# Side-chain swaps in a minibinder against an Alteromonadales orphan protein

The target is an orphan protein from Alteromonadales, or possibly one domain of it.

Target sequence: MQMLDKMESLISQLEAAIDEPNLENALNLDRKLLDEIKATDQLSLHENATYFLSVAARHQSVLNKVDDLKKQSFKNITQFNKNQKNIKKYQNV

Starting binder sequence: MKLKNLSIEQIAILVRLLASAGAITANNAFEIAREAGYDSEEDKKKILKAFREGARRYLEELKEEI

A model of the two together, with the target as the first chain:
Amino acid sequence: MQMLDKMESLISQLEAAIDEPNLENALNLDRKLLDEIKATDQLSLHENATYFLSVAARHQSVLNKVDDLKKQSFKNITQFNKNQKNIKKYQNV
Amino acid sequence: MKLKNLSIEQIAILVRLLASAGAITANNAFEIAREAGYDSEEDKKKILKAFREGARRYLEELKEEI
Repeated sequence: MQMLDKMESLISQLEAAIDEPNLENALNLDRKLLDEIKATDQLSLHENATYFLSVAARHQSVLNKVDDLKKQSFKNITQFNKNQKNIKKYQNV
Repeated sequence: MKLKNLSIEQIAILVRLLASAGAITANNAFEIAREAGYDSEEDKKKILKAFREGARRYLEELKEEI
């Protein structure tokens, strides 16, 4: 099935892009993957529901990794702001 | 393939993906859950939550922060 081969290629590349990370490439791959899912007819969905569930779980894992990157970035920003506040406090005294 | 063999959590994961792709409406999500045997109000709340989370474009939001 050429559709499932393309879908597997896209989800695999998306997983790799997030692990690199290359967020521009990941966004492009995510859009392409979702377009392929939107183009899937209901018969293919029912016939391959276990595979689509696997893709859905893998996509959720990608989103969780993105969320972890966002949380780490926020933690670093918060720590930086705390350090800047402490430096400013000493300068004013 | 038999949707009725899937748990409500598995149905919710599938609904989230389909909603992210713009492949279903909220009514379609409820129909998918009903086909699997999940038609309670609690099940519908879980499905609606999954649908709304899927409709969010999370990767685009993260890129905008960078």

All structures and binding effects described here are computed estimates, which only experiments could confirm.

Round 1. The binder swaps R16Y and Y58W lower predicted affinity relative to the template, meaning the best design so far, here the starting binder. In the template, R16 hydrogen-bonds to target Q60, while Y58 rests against target L63 and V66 and hydrogen-bonds to D67. The variant cannot be placed reliably on the target, so its contacts are unknown. Disturbing either hydrogen bond could contribute, and neither swap is kept.

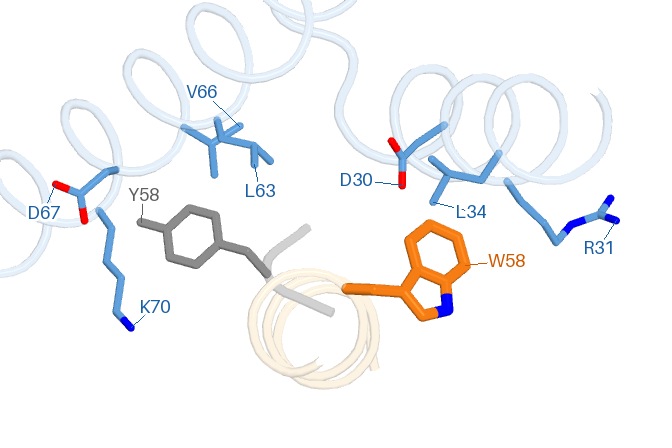
Y58W overlaid on the template's pose near target L63, V66 and D67, with the old side chain gray, the new one orange and target residues blue. Only one of the repeated predictions is pictured each time, with dashes for its possible hydrogen bonds; the text goes by what most predictions agree on, which may be fewer bonds.

Round 2. The predicted binding verdict on K2G, L18F and G22K in the binder: improved. L18 only grazes target I37 and L45, whereas F18 settles against both and reaches T40 and F52. The larger ring plausibly covers this mostly hydrophobic patch better, though its effect is not isolated. G2 brushes target H46 and A49 as binder M1 loses H46, and position 22 stays marginal to target K38. All three swaps enter the template.

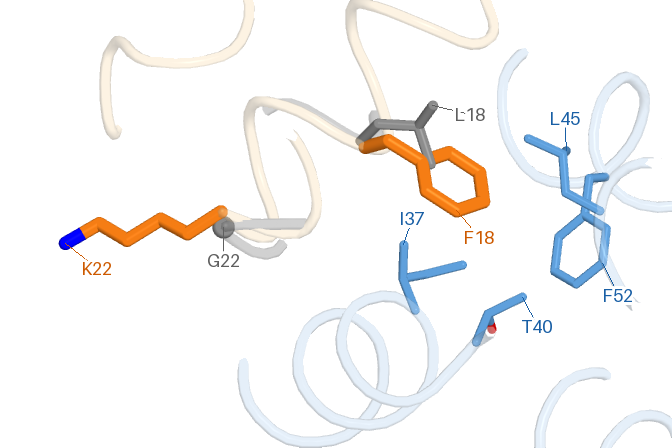
L18F and G22K, with target I37, T40, L45 and F52.

Round 3. Following L3K, A21E and A23T, the modelled complex is far less stable. In the template, L3 touches target H46, A21 sits against target L34, I37 and K38, and A23 also meets K38. No dependable pose emerges for the variant. A glutamate pressed against leucine and isoleucine is a reasonable suspect, since shielding a charge from water is costly, but the other swaps may share the blame. The template stays.

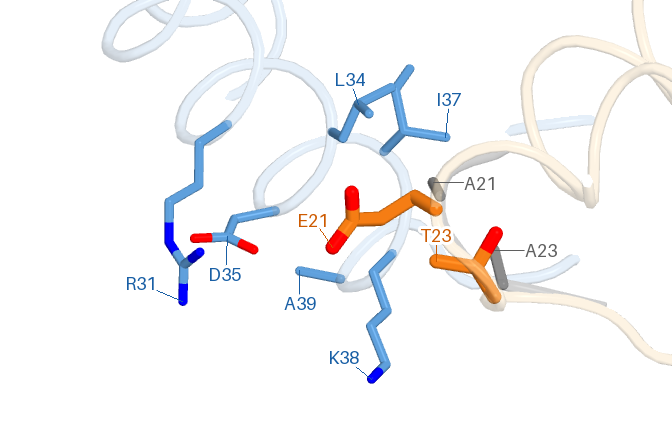
A21E and A23T overlaid on the template's pose, near target L34, I37 and K38.

Round 4. Predicted affinity following R16M, L17P and I66V decreases sharply, and the swaps are dropped. Binder L17 normally nestles among target I37, V55, A56 and H59, while R16 hydrogen-bonds to target Q60 and I66 touches target L23. The variant's placement is uncertain. Proline lacks the backbone hydrogen that a helix relies on, so it may distort the binder's first helix, and methionine cannot reproduce arginine's hydrogen bond.

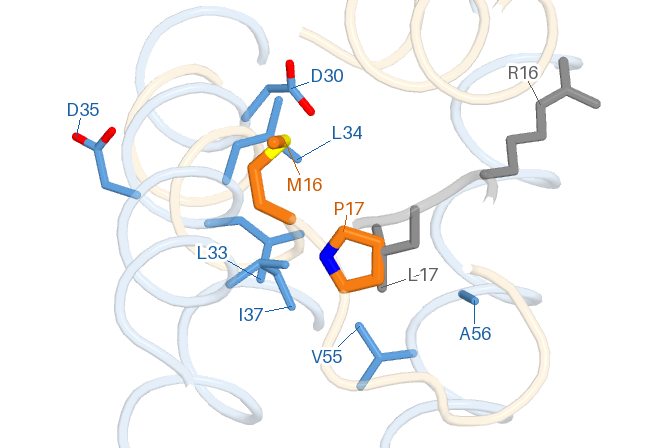
L17P and R16M overlaid on the template's pose, near target L34, I37, V55 and A56.

Round 5. For E35Q, in the binder's second helix, the computed binding verdict is steady. E35 hydrogen-bonds to target H46, whereas Q35 finds no lasting partner. Contacts of binder A21 with target K38 and binder Y58 with target D67 also disappear. These interactions seem to contribute little, and the template keeps E35.

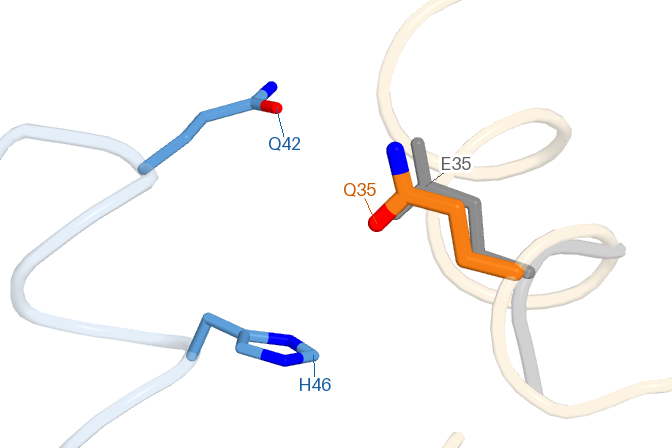
E35Q, with target Q42 and H46.

Round 6. Following E35D, the complex is predicted to be about equally stable. Aspartate keeps the charge on a shorter side chain, yet it too loses the bond to target H46, and binder Y58 again leaves target D67. With the previous round, this suggests the bond is dispensable, perhaps because water can take its place. The template is unchanged.

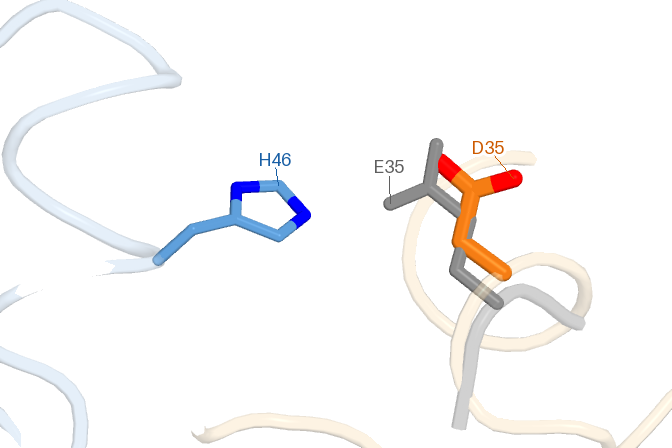
E35D, with target H46.

Round 7. With L3I, R16L and L17M, predicted affinity falls far below that of the template, which is retained. The swaps alter the binder's contact with target H46, its hydrogen bond to Q60 and its fit among I37, V55, A56 and H59, respectively. No trustworthy pose shows what replaces them. Two of the swaps look conservative, but similarly hydrophobic side chains can differ in shape, so none of the three can be cleared.

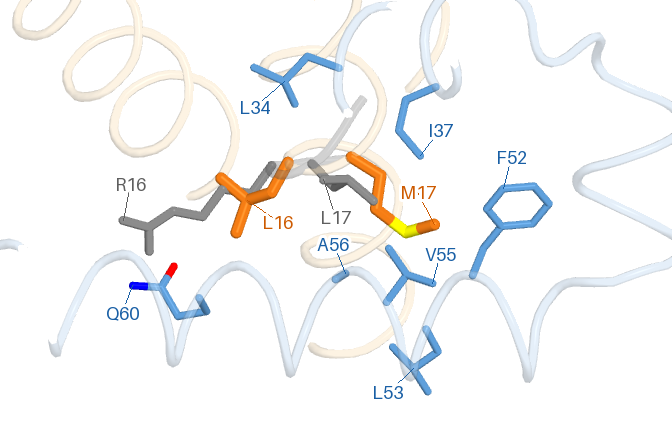
L17M and R16L overlaid on the template's pose, near target I37, V55, A56 and Q60.

Round 8. The predicted binding verdict on I13N, in the binder's first helix: improved. I13 lies against target L53 and A56, which N13 only skims. Binder R16 also loses its hydrogen bond to target Q60, and Y58 its contact with target D67. The contacts do not explain the gain, but as the only swap, I13N earns the credit and joins the template.

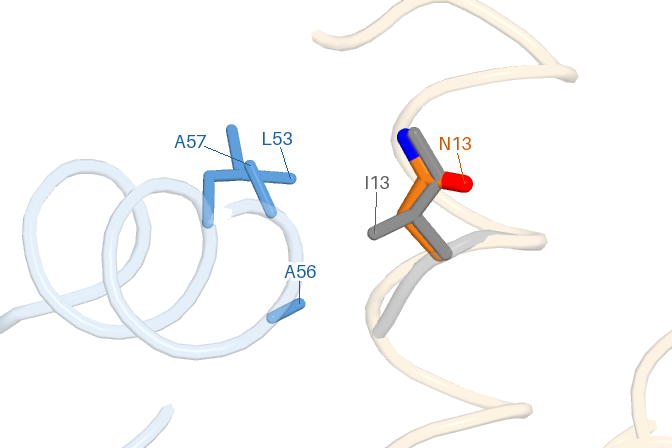
I13N, with target L53, A56 and A57.

Round 9. After G2N, L14E and E65K, the modelled complex is much less stable and has no well-defined arrangement. In the template, G2 lightly touches target H46 and A49, L14 lies against target L45, F52 and L53, and E65 forms a salt bridge with target K70. L14E would put a charge on a hydrophobic surface, and E65K would turn attraction into repulsion. Either could matter, and the set is discarded.

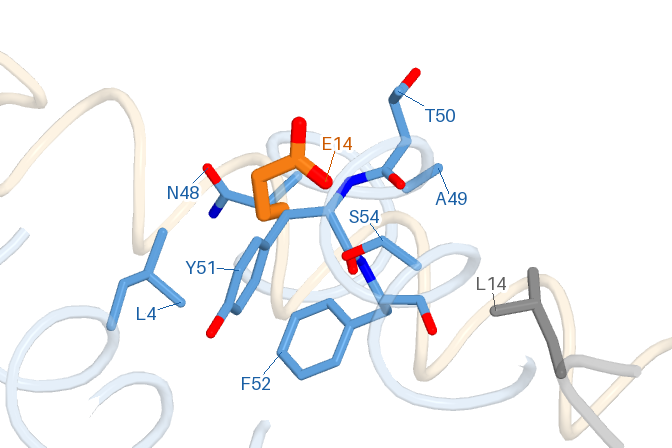
L14E overlaid on the template's pose, near target A49, T50 and F52.

Round 10. Predicted affinity following A21E, I32D and L59V decreases greatly. Beforehand, binder A21 contacts target L34 and I37, I32 grazes target Q42, and L59 meets target D30 and V66. Afterwards, the binder cannot be positioned with confidence. Glutamate at 21 again accompanies a large loss, although aspartate and valine are also less suited to helices than the residues they replace. The template stands.

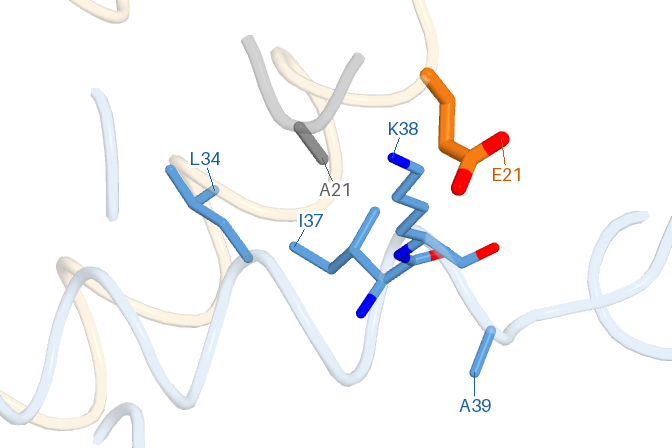
A21E overlaid on the template's pose, near target L34, I37 and K38.

Round 11. For L6A and N28Q, the computed binding verdict is an improvement. In the binder's opening loop, A6 keeps leucine's contact with target L53, while position 28 has no persistent target contact before or after. Binder L3 gains target A49 and L53, N13 gains target A56, and Q10 loosens from L53. The smaller alanine may let its neighbours settle closer, though an indirect effect of Q28 is possible. Both swaps carry forward.

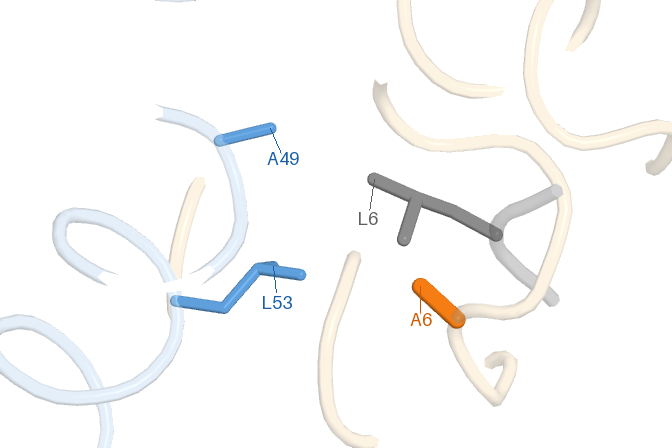
L6A, with target A49 and L53.

Round 12. Following L3F, K22G and E61S, the complex is predicted to be more stable. F3 retains leucine's contacts with target A49 and L53 and adds L45 and H46. Position 22, glycine once more, still only brushes target K38, and position 61 makes no lasting contact. The binder shifts, losing contacts from E35 to target H46 and from E65 to target K70. The ring's wider coverage may help, but cannot be separated from the other changes. This variant becomes the template.

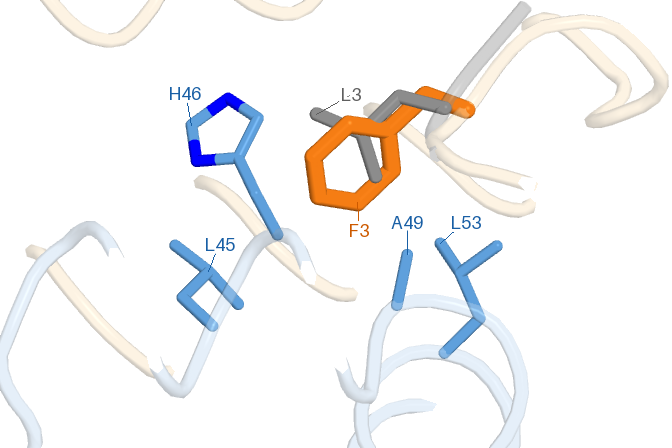
L3F, with target L45, H46, A49 and L53.

Round 13. With F3W, F18S and A21V, predicted affinity decreases. W3 reaches the same target residues as F3, but S18 gives up the whole patch of target I37, T40, L45 and F52. V21 keeps target L34 and trades I37 for K38, while binder L14 loses target L45 and A23 loses target I37. Removing the ring at 18 is the likeliest cause, though unproven. None of the swaps is kept.

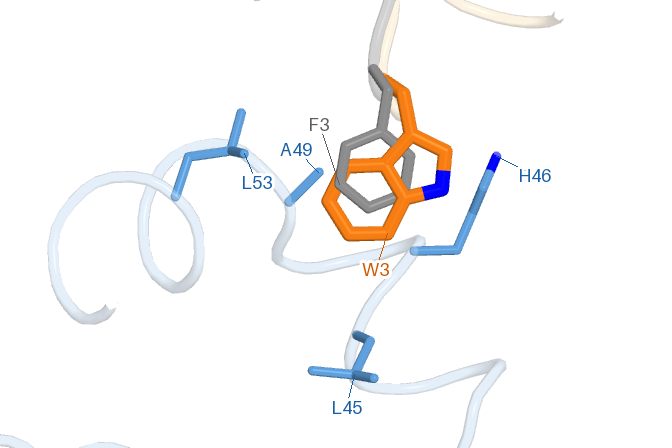
F3W, with target L45, H46, A49 and L53.

Round 14. The predicted binding verdict on M1S and K46V in the binder: improved. S1 makes a glancing contact with target H46, where M1 has no lasting one. Binder position 46, in the third helix, has no steady partner on the target as either lysine or valine. So little changes at the interface that the contacts leave the gain unexplained. Both swaps enter the template.

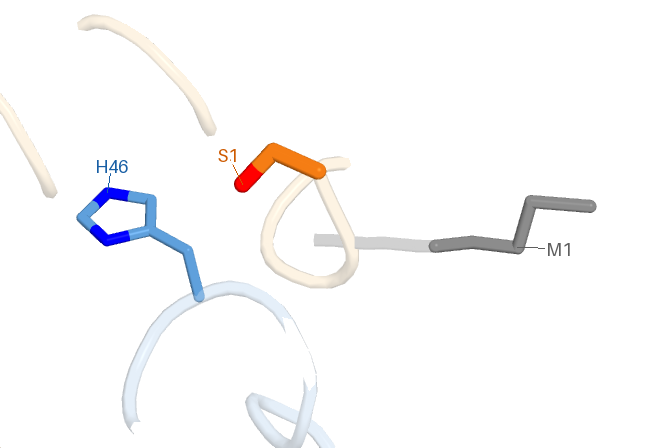
M1S near target H46, with the previous binder overlaid on the new pose.

Round 15. Following F3I, S20F and A23S, the modelled complex is less stable. I3 holds only target A49, giving up L45, H46 and L53. F20 leans on target L34 and H59, where serine merely grazes L34, and S23 exchanges alanine's firm contact with target I37 for faint ones with I37, K38 and T40. Whatever the ring at 20 adds apparently fails to offset the losses, and the template stays.

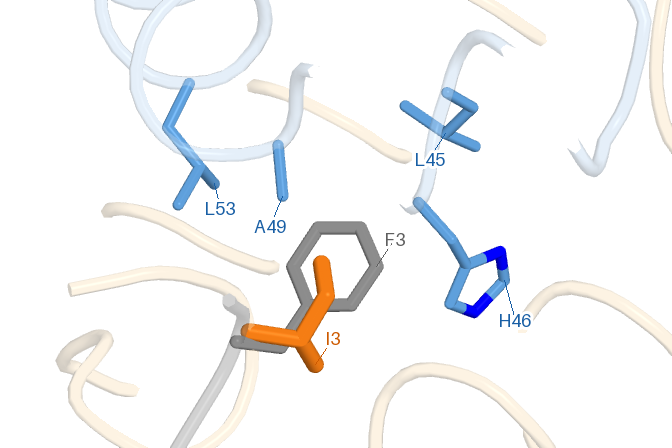
F3I, with target L45, H46, A49 and L53.

Round 16. Predicted affinity after F3I, N13E and A21V drops steeply. I3 again reaches only target A49. N13 touches target A56, A57 and Q60, but E13 keeps just Q60. V21 adds target K38, while binder R16 loosens from target Q60 and A23 loses target I37. Thinner contact along both the opening loop and the first helix may account for the size of the drop. The swaps are set aside.

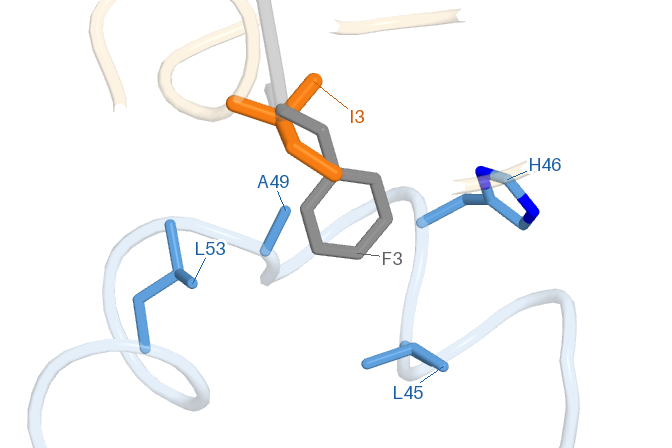
F3I, shown beside target L45, H46, A49 and L53.

Round 17. For Q10E and N27K, the computed binding verdict is steady. Binder position 10 only skims target L53 with either side chain, and position 27 has no lasting target contact in either form. New charges seem tolerable here, probably because they can remain in water. The template does not change.

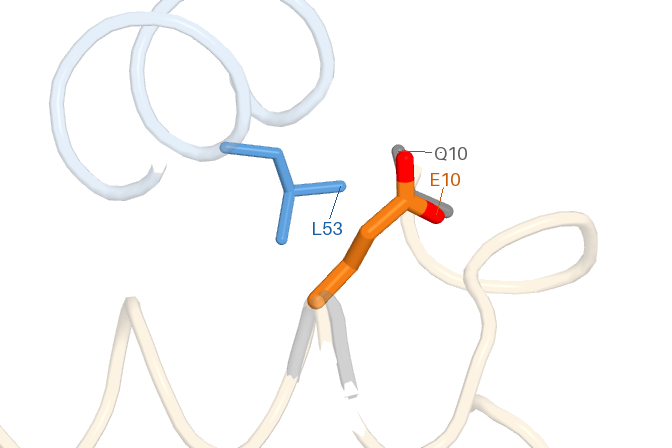
Q10E, with target L53.

Round 18. Following D43E, in the binder's third helix, the complex is expected to be about as stable as before. Neither side chain engages the target, and the swap preserves the charge while adding a little length, which fits the neutral result. The template keeps D43.

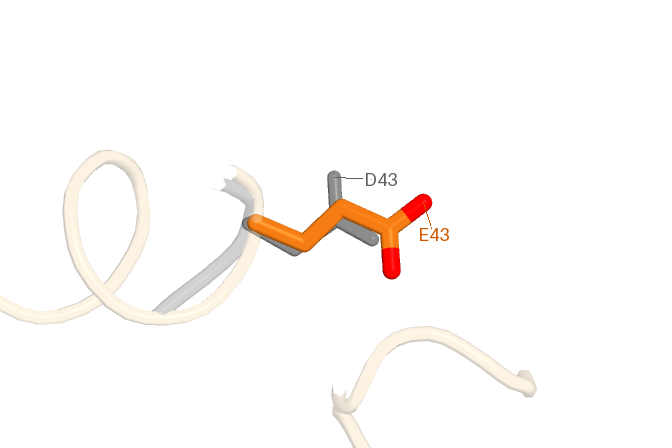
D43E, with no target residue near enough to draw.

Round 19. Predicted affinity following F3L and R16N is roughly maintained, and the template is retained. L3 keeps target A49 and L53 but loses L45 and H46. N16 gives up the hydrogen bond to target Q60 and only brushes Q60 and L63. Binder S20 gains target L34, while A23 loses target I37. Unless the swaps offset each other, neither the ring at 3 nor the arginine at 16 is essential, which cautions against crediting round 12 to F3 alone.

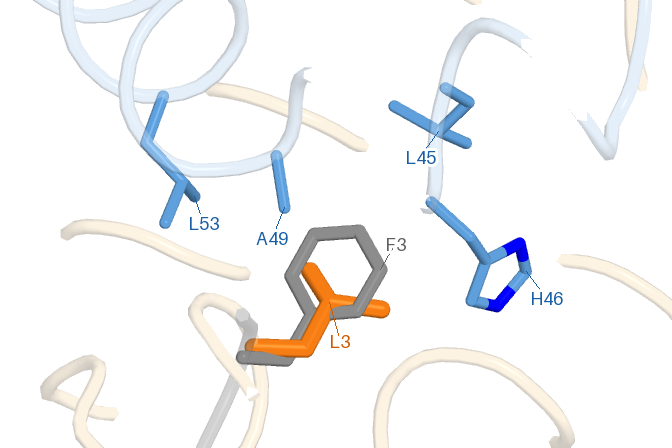
F3L, with target L45, H46, A49 and L53.

The best design overall is the template from round 14, which has a confidently modelled interface and is predicted to bind far better than the start. It carries M1S, K2G, L3F, L6A, I13N, L18F, N28Q, K46V and E61S.

Final binder sequence: SGFKNASIEQIANLVRLFASAGAITANQAFEIAREAGYDSEEDKKVILKAFREGARRYLESLKEEI

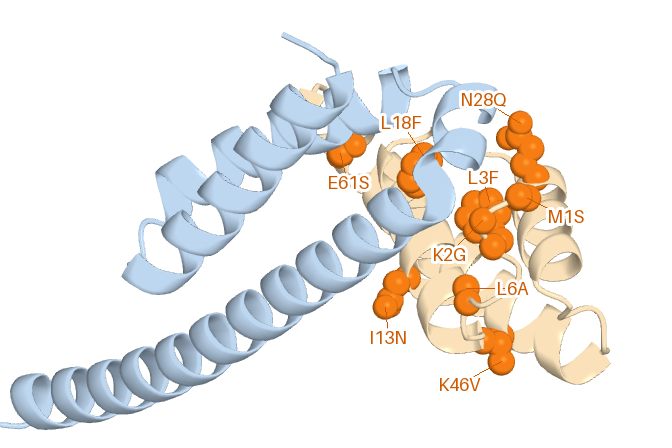
The final complex, with the target pale blue, the binder pale orange and side chains that differ from the start as orange spheres.

The predictions favor a binder whose first helix presents a hydrophobic face to the target. Binder L14 covers target L45, F52, L53 and A56, L17 sits among target I37, V55, A56 and H59, and an aromatic F18 spans target I37, T40, L45 and F52. Small alanines suit binder positions 21 and 23, beside target I37. At binder position 13, facing target A56, A57 and Q60, neutral, polar asparagine is favored over isoleucine, the only gain traced to a single swap.

In the binder's opening loop, the predictions favor phenylalanine or leucine at 3, against target A49 and L53, and alanine suffices at 6. Polar contacts appear less demanding: the hydrogen bonds from binder R16 to target Q60 and from E35 to target H46 can each be lost with little predicted cost. The third helix adds contacts from R57 to target L63 and from Y58 to target K38, whose individual value is untested.

The predictions disfavor designs with glutamate at binder position 13, 14 or 21, valine at 21, proline or methionine at 17, serine at 18, isoleucine at 3, or a large hydrophobic side chain at 16. Each of these appears only alongside other swaps, so the warnings are inferences. Changes of charge are better placed at the margins of the interface or away from it, as at binder positions 10 and 27, leaving the hydrophobic face intact.